Designing an antibody Fv against TerB

The target was the bacterial tellurite resistance protein TerB, with this sequence: MAQWRDVAKAFALADGHISQKEVDVLRKALFADGRISKSELDFLKEIKKEATSSVQLLDALIADCEKSLD

The starting binder was an antibody Fv, with a heavy chain (HC) and a light chain (LC): VH: EVQLVQSGAEVKKPGESLKISCKGSGYSFTSHFIGWVRQMPGKGLEWMGDIQPGTSYTTYSEKFKVQVTISADKSISTAYLQWSSLKASDTAMYYCARVLVKDEDSLLLLFDYWGQGTLVTVSS VL: DIVMTQTPLSLSVTPGQPASISCRSSQSLEDYGGYNLLHWYLQKPGQSPQLLIYKASNRASGVPDRFSGSGSGTDFTLKISRVEAEDVGVYYCSQGFDPSPTFGQGTKVEIK

The two are predicted to dock like this:
């Protein structure tokens, strides 16, 4: 079954390059309820590991997620 | 029941500042984004931007990002739309809406509940 | 931005007759999981918009079953099987696929 994380990952990694727009999509999805779970943080780190370029755009989002970790 | 209650109608002159409000109730205010939608007289709907009140993370339409500021005060469950210098072309109805950005299966941007609107009239 | 195009822009309907509104998007709204992120809103005269249909075909709570949505990819349709006086207003399609949602121009539905 598709899950929103599979959809978000496919969107973010479509060409392997992380853009600010893709970071914005991920941020909206991850902060939908204003809080972050450990599994959501791990999901974001998985995306960073699999991306091929501009991965540093994810670093601020990862830091914000770590700060908001529930 | 979810409610979004907006501040009252405004009559302003060009160059004046304005801040309109949207107060949410009936749900956890920080559990959803709040979006702002413009409707010019006799025209359709335009998304202006949205905010997650819990984090203050804000997204703007390219058209509006230099024209308005979106903010929130989560302690009073209120989101704001503001202009530093109004133009006659800002005359419009402004709606706030609660935004569902995901469900279990998908990412979606869905406006599931709407405020009653704030009419802003800017004239010389 | 994803451009949303509605046809017709105005529709005059005899009470009890069906109505059909088309919405086309400049790119596919189908996500990786096969969901079409197209929504319909109704703005009745003097009122705020209200959610009618989400993800192409799901009726929002309290929406009568005479409203149905269909379509996929770039082509979507809203149907009203039997138009009633309370259905008068402007119907908007919207895409939620992009983080910058956009709306169609609206279709004004009137009773003749």
């Amino acid at each position: 079954m598709a899950q929103w994380r599979d959809v978000a990952k496919a969107f973010a990694l479509a060409d392997g390059h992380i853009s600010q727009k893709e970071v914005d999509v991920l941020r909206k999805a991850l902060f939908a309820d204003g809080r972050i779970s450990k599994s959501e943080l791990d999901f974001l780190k998985e995306i960073k590991k699999e991306a091929t370029s501009s991965v540093q755009l994810l670093d601020a989002l990862i830091a914000d997620c770590e700060k908001s970790l529930d | 029941e979810v409610q979004l209650v907006q501040s009252g109608a405004e009559v302003k002159k060009p160059g004046e500042s304005l801040k309109i409000s949207c107060k949410g109730s009936g749900y956890s205010f920080t559990s959803h984004f709040i979006g702002w939608v413009r409707q010019m007289p006799g025209k359709g709907l335009e998304w202006m931007g949205d905010i997650q009140p819990g984090t203050s993370y804000t997204t703007y339409s390219e058209k509006f990002k230099v024209q308005v500021t979106i903010s929130a005060d989560k302690s009073i469950s209120t989101a704001y739309l503001q202009w530093s210098s109004l133009k006659a072309s800002d005359t419009a109805m402004y709606y706030c809406a609660r935004v569902l950005v995901k469900d279990e299966d998908s990412l979606l941007l869905l406006f599931d509940y709407w405020g009653q609107g704030t009419l802003v009239t800017v004239s010389s | 931005d994803i451009v949303m195009t509605q046809t017709p822009l105005s529709l005059s309907v005899t009470p009890g007759q069906p109505a059909s509104i088309s919405c086309r998007s400049s790119q596919s709204l189908e996500d990786y999981g096969g969901y079409n992120l197209l929504h319909w809103y109704l703005q009745k005269p003097g009122q705020s918009p209200q959610l009618l249909i989400y993800k192409a075909s799901n009726r929002a709570s309290g929406v009568p079953d005479r409203f149905s949505g269909s379509g996929s990819g770039t082509d979507f349709t809203l149907k009203i099987s039997r138009v009633e006086a309370e259905d008068v207003g402007v119907y908007y399609c919207s895409q939620g696929f992009d983080p910058s949602p956009t709306f169609g121009q609206g279709t004004k539905v009137e009773i003749k």

The site was largely helical. It offered nonpolar surface at Trp4, Val7, Val25, Ala29 and Ala32, along with charges at Lys21, Lys28 and Glu40. Binder residues always carry an HC or LC label here, unlabelled residues are TerB's, and numbering is sequential along each chain. All structures and effects on binding were computed, so they are plausible guesses rather than measurements. Each trial altered the current lead, the best design up to that point.

Trial 1 combined HC E104F, LC D31G and LC G33L. HC Glu104 had hydrogen-bonded to Trp4, backbone to backbone, LC Asp31 had rested against Val7, and LC Gly33 had grazed Ala2 and Val7. The variant underperformed in silico. It could not be placed reliably on TerB, so the cause was unclear, though moving a glycine may have reshaped the LC loop.

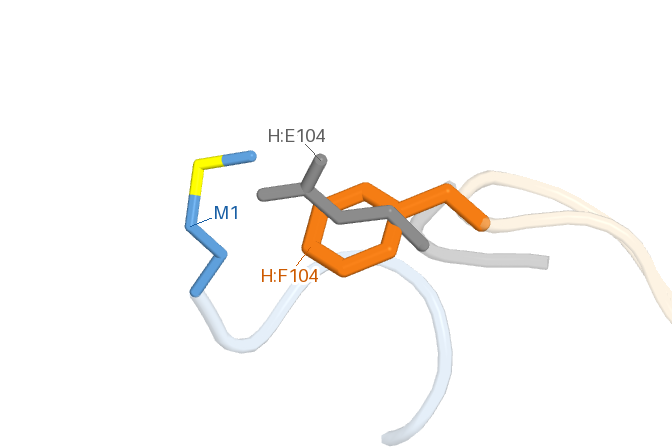
HC E104F beside TerB Met1, with the old side chain in gray, the new one in orange and the target in blue. Each close-up shows one of several predicted models, with close polar atoms joined by dashes; the description keeps to bonds found in a majority of the models.

Trial 2 made HC Y57D, HC V101S and LC D31M. HC Tyr57 had lain against Arg27 and Lys28, HC Val101 against Ala32, and LC Asp31 against Val7. These changes were predicted to destabilize the complex severely. No dependable binding arrangement emerged, perhaps because small polar side chains could not replace the packing of a ring and a valine.

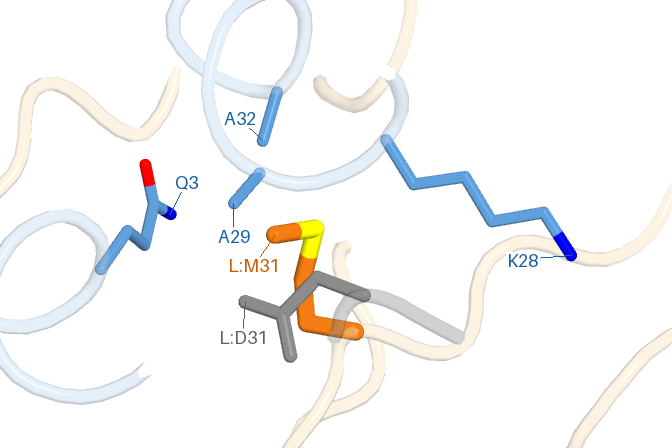
LC D31M with TerB Gln3, Lys28, Ala29 and Ala32, the old binder superimposed on the new pose.

Trial 3 paired HC K102R with LC D98V. HC Lys102 had touched Trp4, Ala29 and Ala32, hydrogen-bonded to the Ala29 backbone and formed a salt bridge with Glu40. LC Asp98 had made a salt bridge with Lys21. The modelled interface improved, and this became the current lead.

HC Arg102 kept the bonds to Ala29 and Glu40, adding a hydrogen bond to the Leu30 backbone and a salt bridge with Asp33. LC Val98 settled against Val25 and Lys28. Elsewhere, HC Thr59 switched from packing to hydrogen bonding with Lys28, while LC Asp31 left Val7 and LC Pro99 left Val25. Arginine's broad charged tip and valine's nonpolar surface may both have helped.

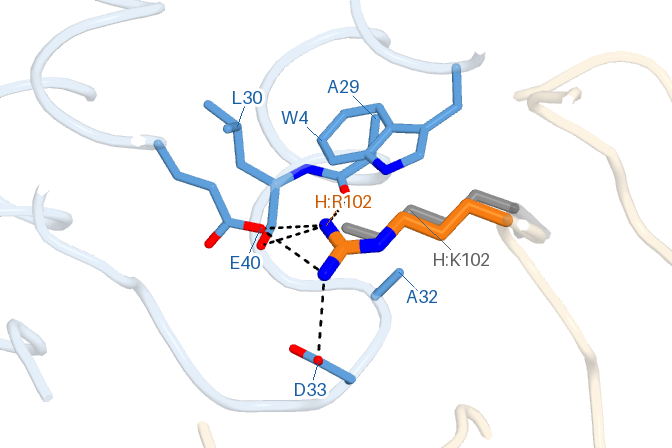
HC K102R among TerB Trp4, Ala29, Leu30, Asp33 and Glu40.

Trial 4 introduced HC Q52N, HC L109M and LC N36D. In the current lead, HC Gln52 only brushed Phe31 through Gly34, HC Leu109 grazed Lys28, and LC Asn36 had no consistent partner on TerB. The set was predicted to impair binding. HC Asn52 bonded to the Phe31 backbone and HC Asp105 met Gln3, while HC Arg102 lost its bond to Leu30. These small shifts did not clearly explain the result.

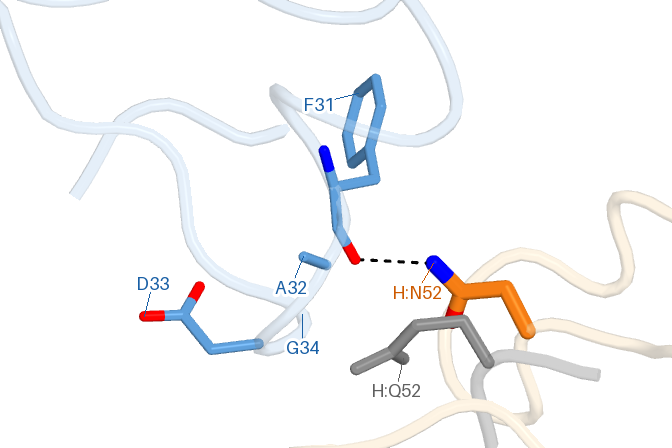
HC Q52N beside TerB Phe31, Ala32, Asp33 and Gly34.

Trial 5 tested HC D50L and LC Y32R. HC Asp50 had formed a salt bridge with Lys28, and LC Tyr32 had covered Val7 and Ala10. The modelled interface deteriorated sharply, leaving no trustworthy placement. Plausibly, Lys28 missed its countercharge, arginine suited the nonpolar patch poorly, or both.

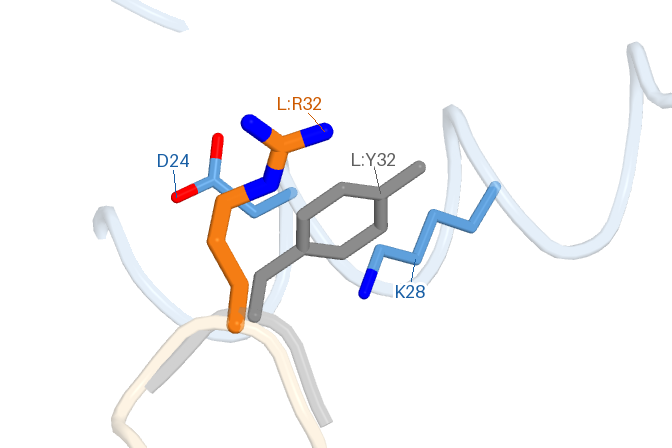
LC Y32R with TerB Asp24 and Lys28, the old binder superimposed on the new pose.

Trial 6 brought HC Q52L and LC P99F. HC Gln52 had skimmed the loop around Ala32, and the backbone of LC Pro99 had hydrogen-bonded to Lys28. In silico, the pair underperformed. HC Leu52 packed against Phe31, and LC Phe99 against Val25 and Lys28, but Lys28 lost its hydrogen bonds to that LC backbone and to HC Thr59, and HC Thr55 left Phe31. The new packing may have come at its neighbours' expense.

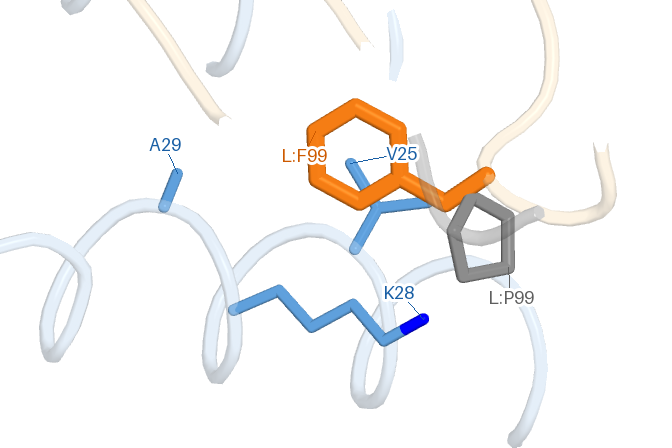
LC P99F next to TerB Val25, Lys28 and Ala29.

Trial 7 combined HC Y57F, HC D105Y and LC Y32L. HC Tyr57 had contacted Arg27 and Lys28, HC Asp105 had brushed Gln3, Trp4 and Val7, and LC Tyr32 had covered Val7 and Ala10. Predicted binding was essentially unchanged, and the current lead stayed. HC Phe57 kept the same partners, suggesting that the hydroxyl was dispensable. HC Tyr105 reached Met1, while LC Leu32 held only Ala10.

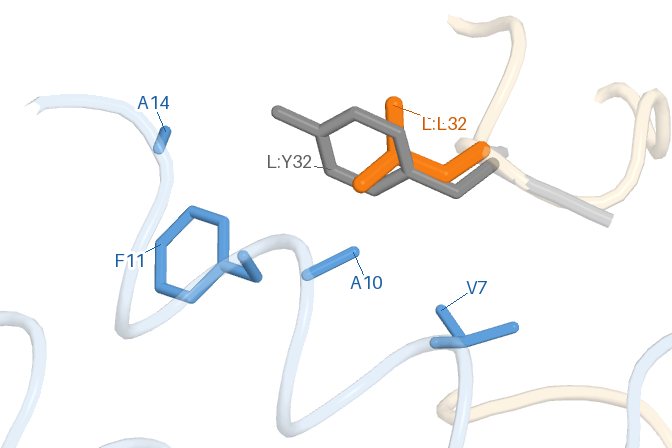
LC Y32L near TerB Val7, Ala10, Phe11 and Ala14.

Trial 8 made HC Q52F and HC R102V. HC Gln52 had only light contacts, whereas HC Arg102 packed against Trp4 and Ala32 and bonded to Ala29, Leu30, Asp33 and Glu40. The changes were predicted to impair binding greatly, and no reliable complex was found. Valine has neither arginine's reach nor its charge, a likely cause, though the added ring could have contributed.

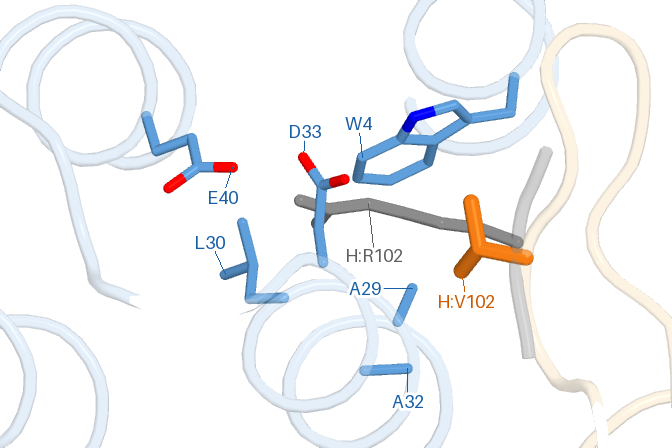
HC R102V with TerB Trp4, Ala29, Asp33 and Glu40.

Trial 9 tried HC R102D with HC E104L. HC Arg102 had paired with Asp33 and Glu40, and the HC Glu104 backbone with those of Gln3 and Trp4. This variant underperformed badly in silico. Its position on TerB was uncertain, but an aspartate facing acidic residues would probably be repelled.

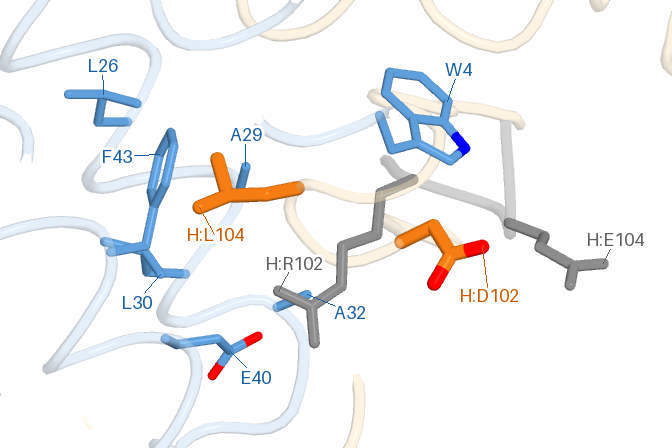
HC R102D and HC E104L near TerB Trp4, Ala29, Ala32 and Glu40.

Trial 10 grouped HC R102G, HC S106D and LC P99Q. HC Arg102 had held its polar network, HC Ser106 had grazed Trp4, and LC Pro99 had offered its backbone to Lys28. Together they were predicted to destabilize the complex greatly, with no convincing fit. Losing the arginine side chain may have been enough, although it was never removed alone.

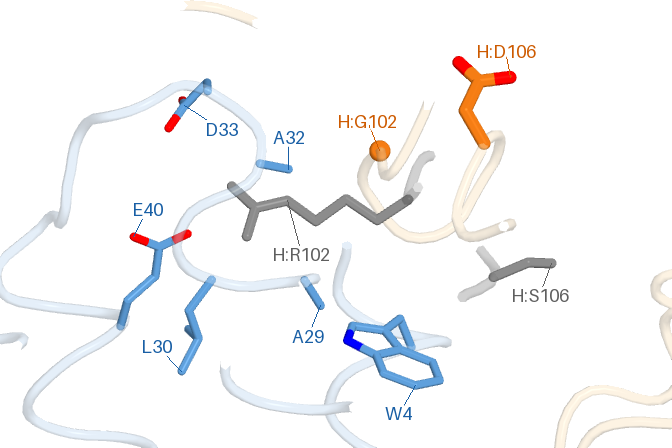
HC R102G and HC S106D with TerB Trp4, Ala29, Asp33 and Glu40.

Trial 11 introduced HC D50E, HC V101L and HC D103M. HC Asp50 had paired with Lys28, HC Val101 had sat against Lys28 and Ala32, and HC Asp103 had just reached Trp4. The modelled interface deteriorated severely, and no new contacts could be trusted. Since glutamate and leucine preserve chemistry while adding length, space around Lys28 may have been tight.

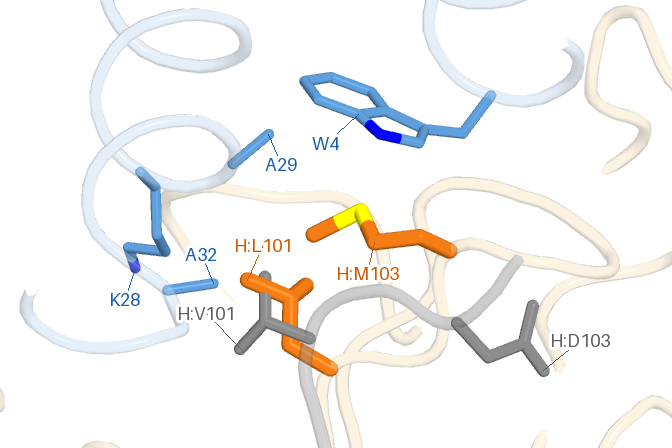
HC V101L and HC D103M beside TerB Trp4, Lys28, Ala29 and Ala32.

Trial 12 made HC F33D, HC Y57F and HC D105E. HC Phe33 had pressed on Lys28 and Ala32, HC Tyr57 on Arg27 and Lys28, and HC Asp105 had lightly touched the region around Trp4. The design underperformed by a wide margin in silico and found no settled orientation. Because HC Y57F had appeared tolerable earlier, losing the HC Phe33 ring was the likelier cause.

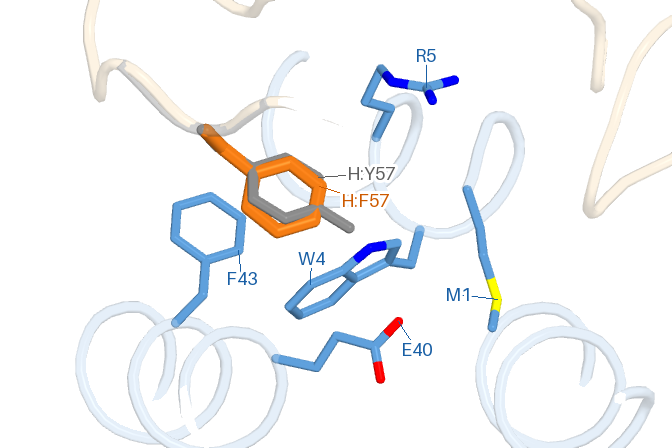
HC Y57F with TerB Trp4, Arg5, Glu40 and Phe43, the old binder superimposed on the new pose.

Trial 13 combined HC Y57F, HC D105Y and LC P99I. HC Tyr57 had lain along Arg27 and Lys28, HC Asp105 had brushed Gln3, Trp4 and Val7, and the LC Pro99 backbone had bonded to Lys28. This set was predicted to stabilize the complex and became the current lead.

LC Ile99 packed against Val25, HC Phe57 kept the tyrosine's partners, and HC Tyr105 made only glancing contacts. The gain came despite HC Thr59 losing its hydrogen bond to Lys28, and HC Arg102 its bonds to Leu30 and Asp33. Comparison with trial 7 pointed toward isoleucine's nonpolar fit on Val25, but that trial had also replaced LC Tyr32, so the credit remained uncertain.

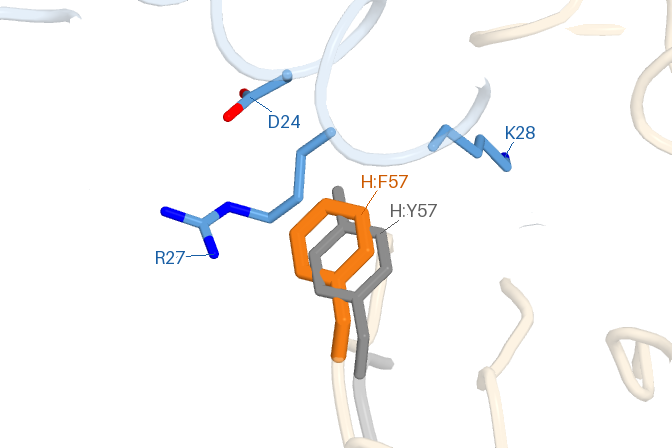
HC Y57F beside TerB Asp24, Arg27 and Lys28.

Trial 14 paired LC L37I with LC P101S, at positions with no lasting contact to TerB. The variant outperformed the current lead in silico and replaced it. Neither new residue engaged the target steadily, yet HC Arg102 regained Asp33, HC Leu107 reached Val7, and LC Phe97 met Phe11. The effect was presumably indirect, through the shape or support of the loops.

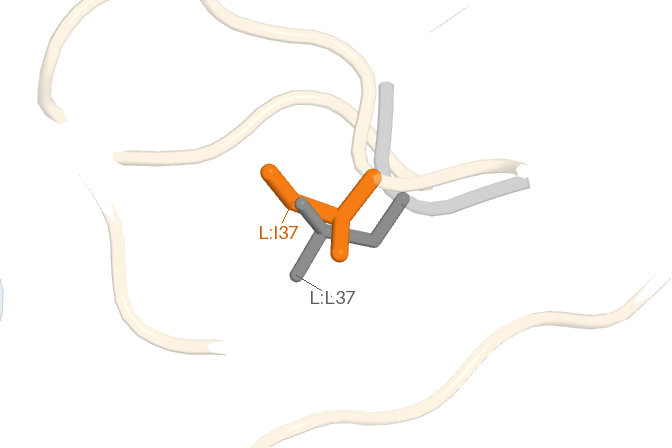
LC L37I, with no TerB residue close enough to be drawn.

Trial 15 tested HC Q52Y and HC E104F. HC Gln52 had skimmed Phe31 through Gly34, and HC Glu104 had shared a backbone hydrogen bond with Trp4. The pair was predicted to impair binding severely. No credible arrangement remained, possibly because bulky rings did not fit at one or both positions.

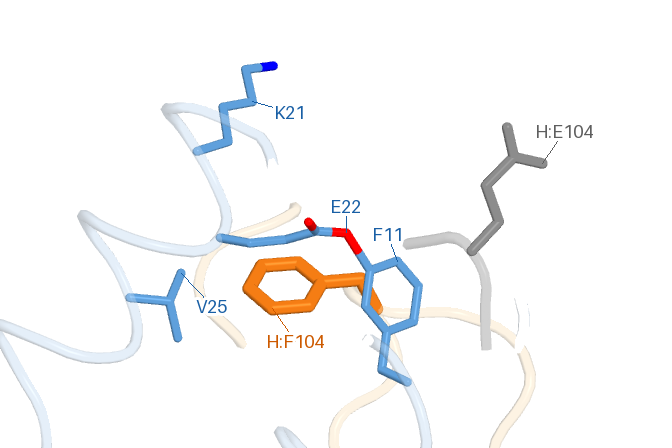
HC E104F with TerB Phe11, Lys21, Glu22 and Val25, the old binder superimposed on the new pose.

Trial 16 made HC F33L and HC D50F. Both old residues had engaged Lys28, HC Phe33 by packing and HC Asp50 by a salt bridge. The modelled interface deteriorated greatly, with no well-defined complex. As in trials 5 and 11, disturbing the surroundings of Lys28 was a reasonable explanation.

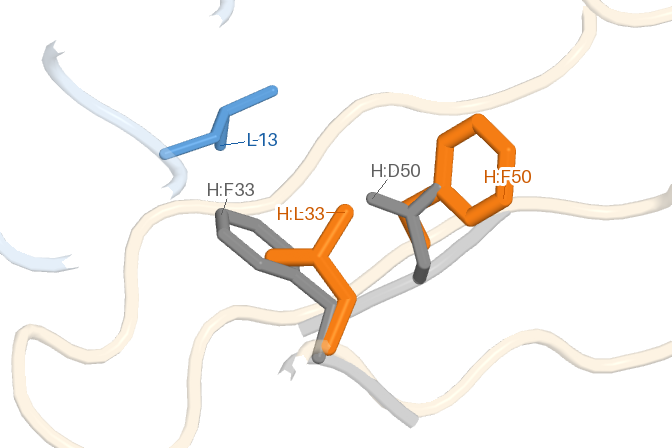
HC F33L and HC D50F with TerB Leu13, the old binder superimposed on the new pose.

Trial 17 brought HC E104M and HC Y105L. HC Glu104 had bonded to the Trp4 backbone, and HC Tyr105 had grazed Ala2, Gln3, Trp4 and Val7. The changes were predicted to destabilize the complex strongly, and the binder could not be placed with confidence. The old contacts did not explain this, since a backbone bond needs no particular side chain, but glutamate may have helped shape the loop.

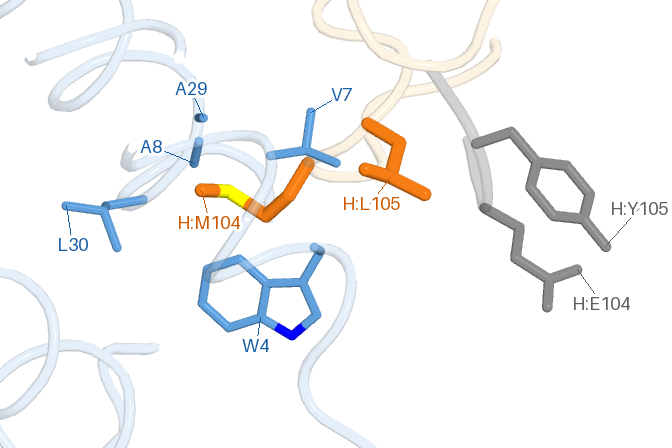
HC E104M and HC Y105L with TerB Trp4, Val7, Ala8 and Ala29, the old binder superimposed on the new pose.

The best design was that of trial 14, which far outperformed the start in silico. It carried HC Y57F, K102R and D105Y, with LC L37I, D98V, P99I and P101S: VH: EVQLVQSGAEVKKPGESLKISCKGSGYSFTSHFIGWVRQMPGKGLEWMGDIQPGTSFTTYSEKFKVQVTISADKSISTAYLQWSSLKASDTAMYYCARVLVRDEYSLLLLFDYWGQGTLVTVSS VL: DIVMTQTPLSLSVTPGQPASISCRSSQSLEDYGGYNILHWYLQKPGQSPQLLIYKASNRASGVPDRFSGSGSGTDFTLKISRVEAEDVGVYYCSQGFVISSTFGQGTKVEIK

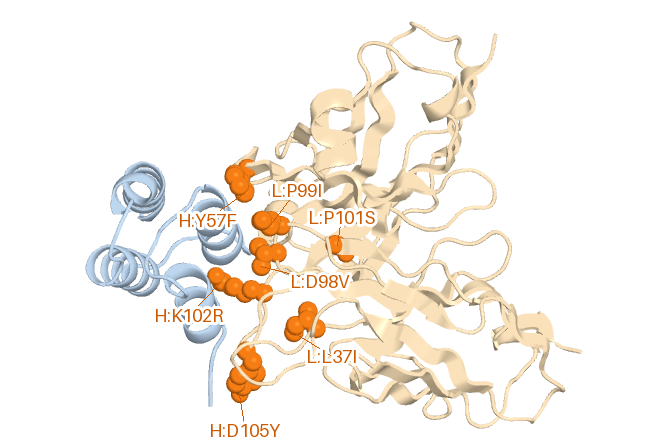
The whole final complex, with TerB in pale blue, the binder in pale orange and side chains that differ from the start as orange spheres.

So what did TerB want from a binder? The predictions favored arginine at HC 102, long and positive enough to reach Asp33, Glu40 and the Ala29 backbone. Around Lys28, they favored a short acid at HC 50, aromatic rings at HC 33 and HC 57, and compact neighbours in HC Thr59 and HC Val101. Branched nonpolar side chains at LC 98 and LC 99 suited Val25. HC Leu107, LC Tyr32 and LC Phe97 covered the helix from Trp4 to Phe11, while HC Glu104 held the Trp4 backbone.

The predictions argued against removing that arginine, stripping or crowding the partners of Lys28, and putting hydrophobic residues at HC 104. No variant that replaced HC Gln52 helped either. Since every trial changed more than one residue, these preferences remain inferences from combinations.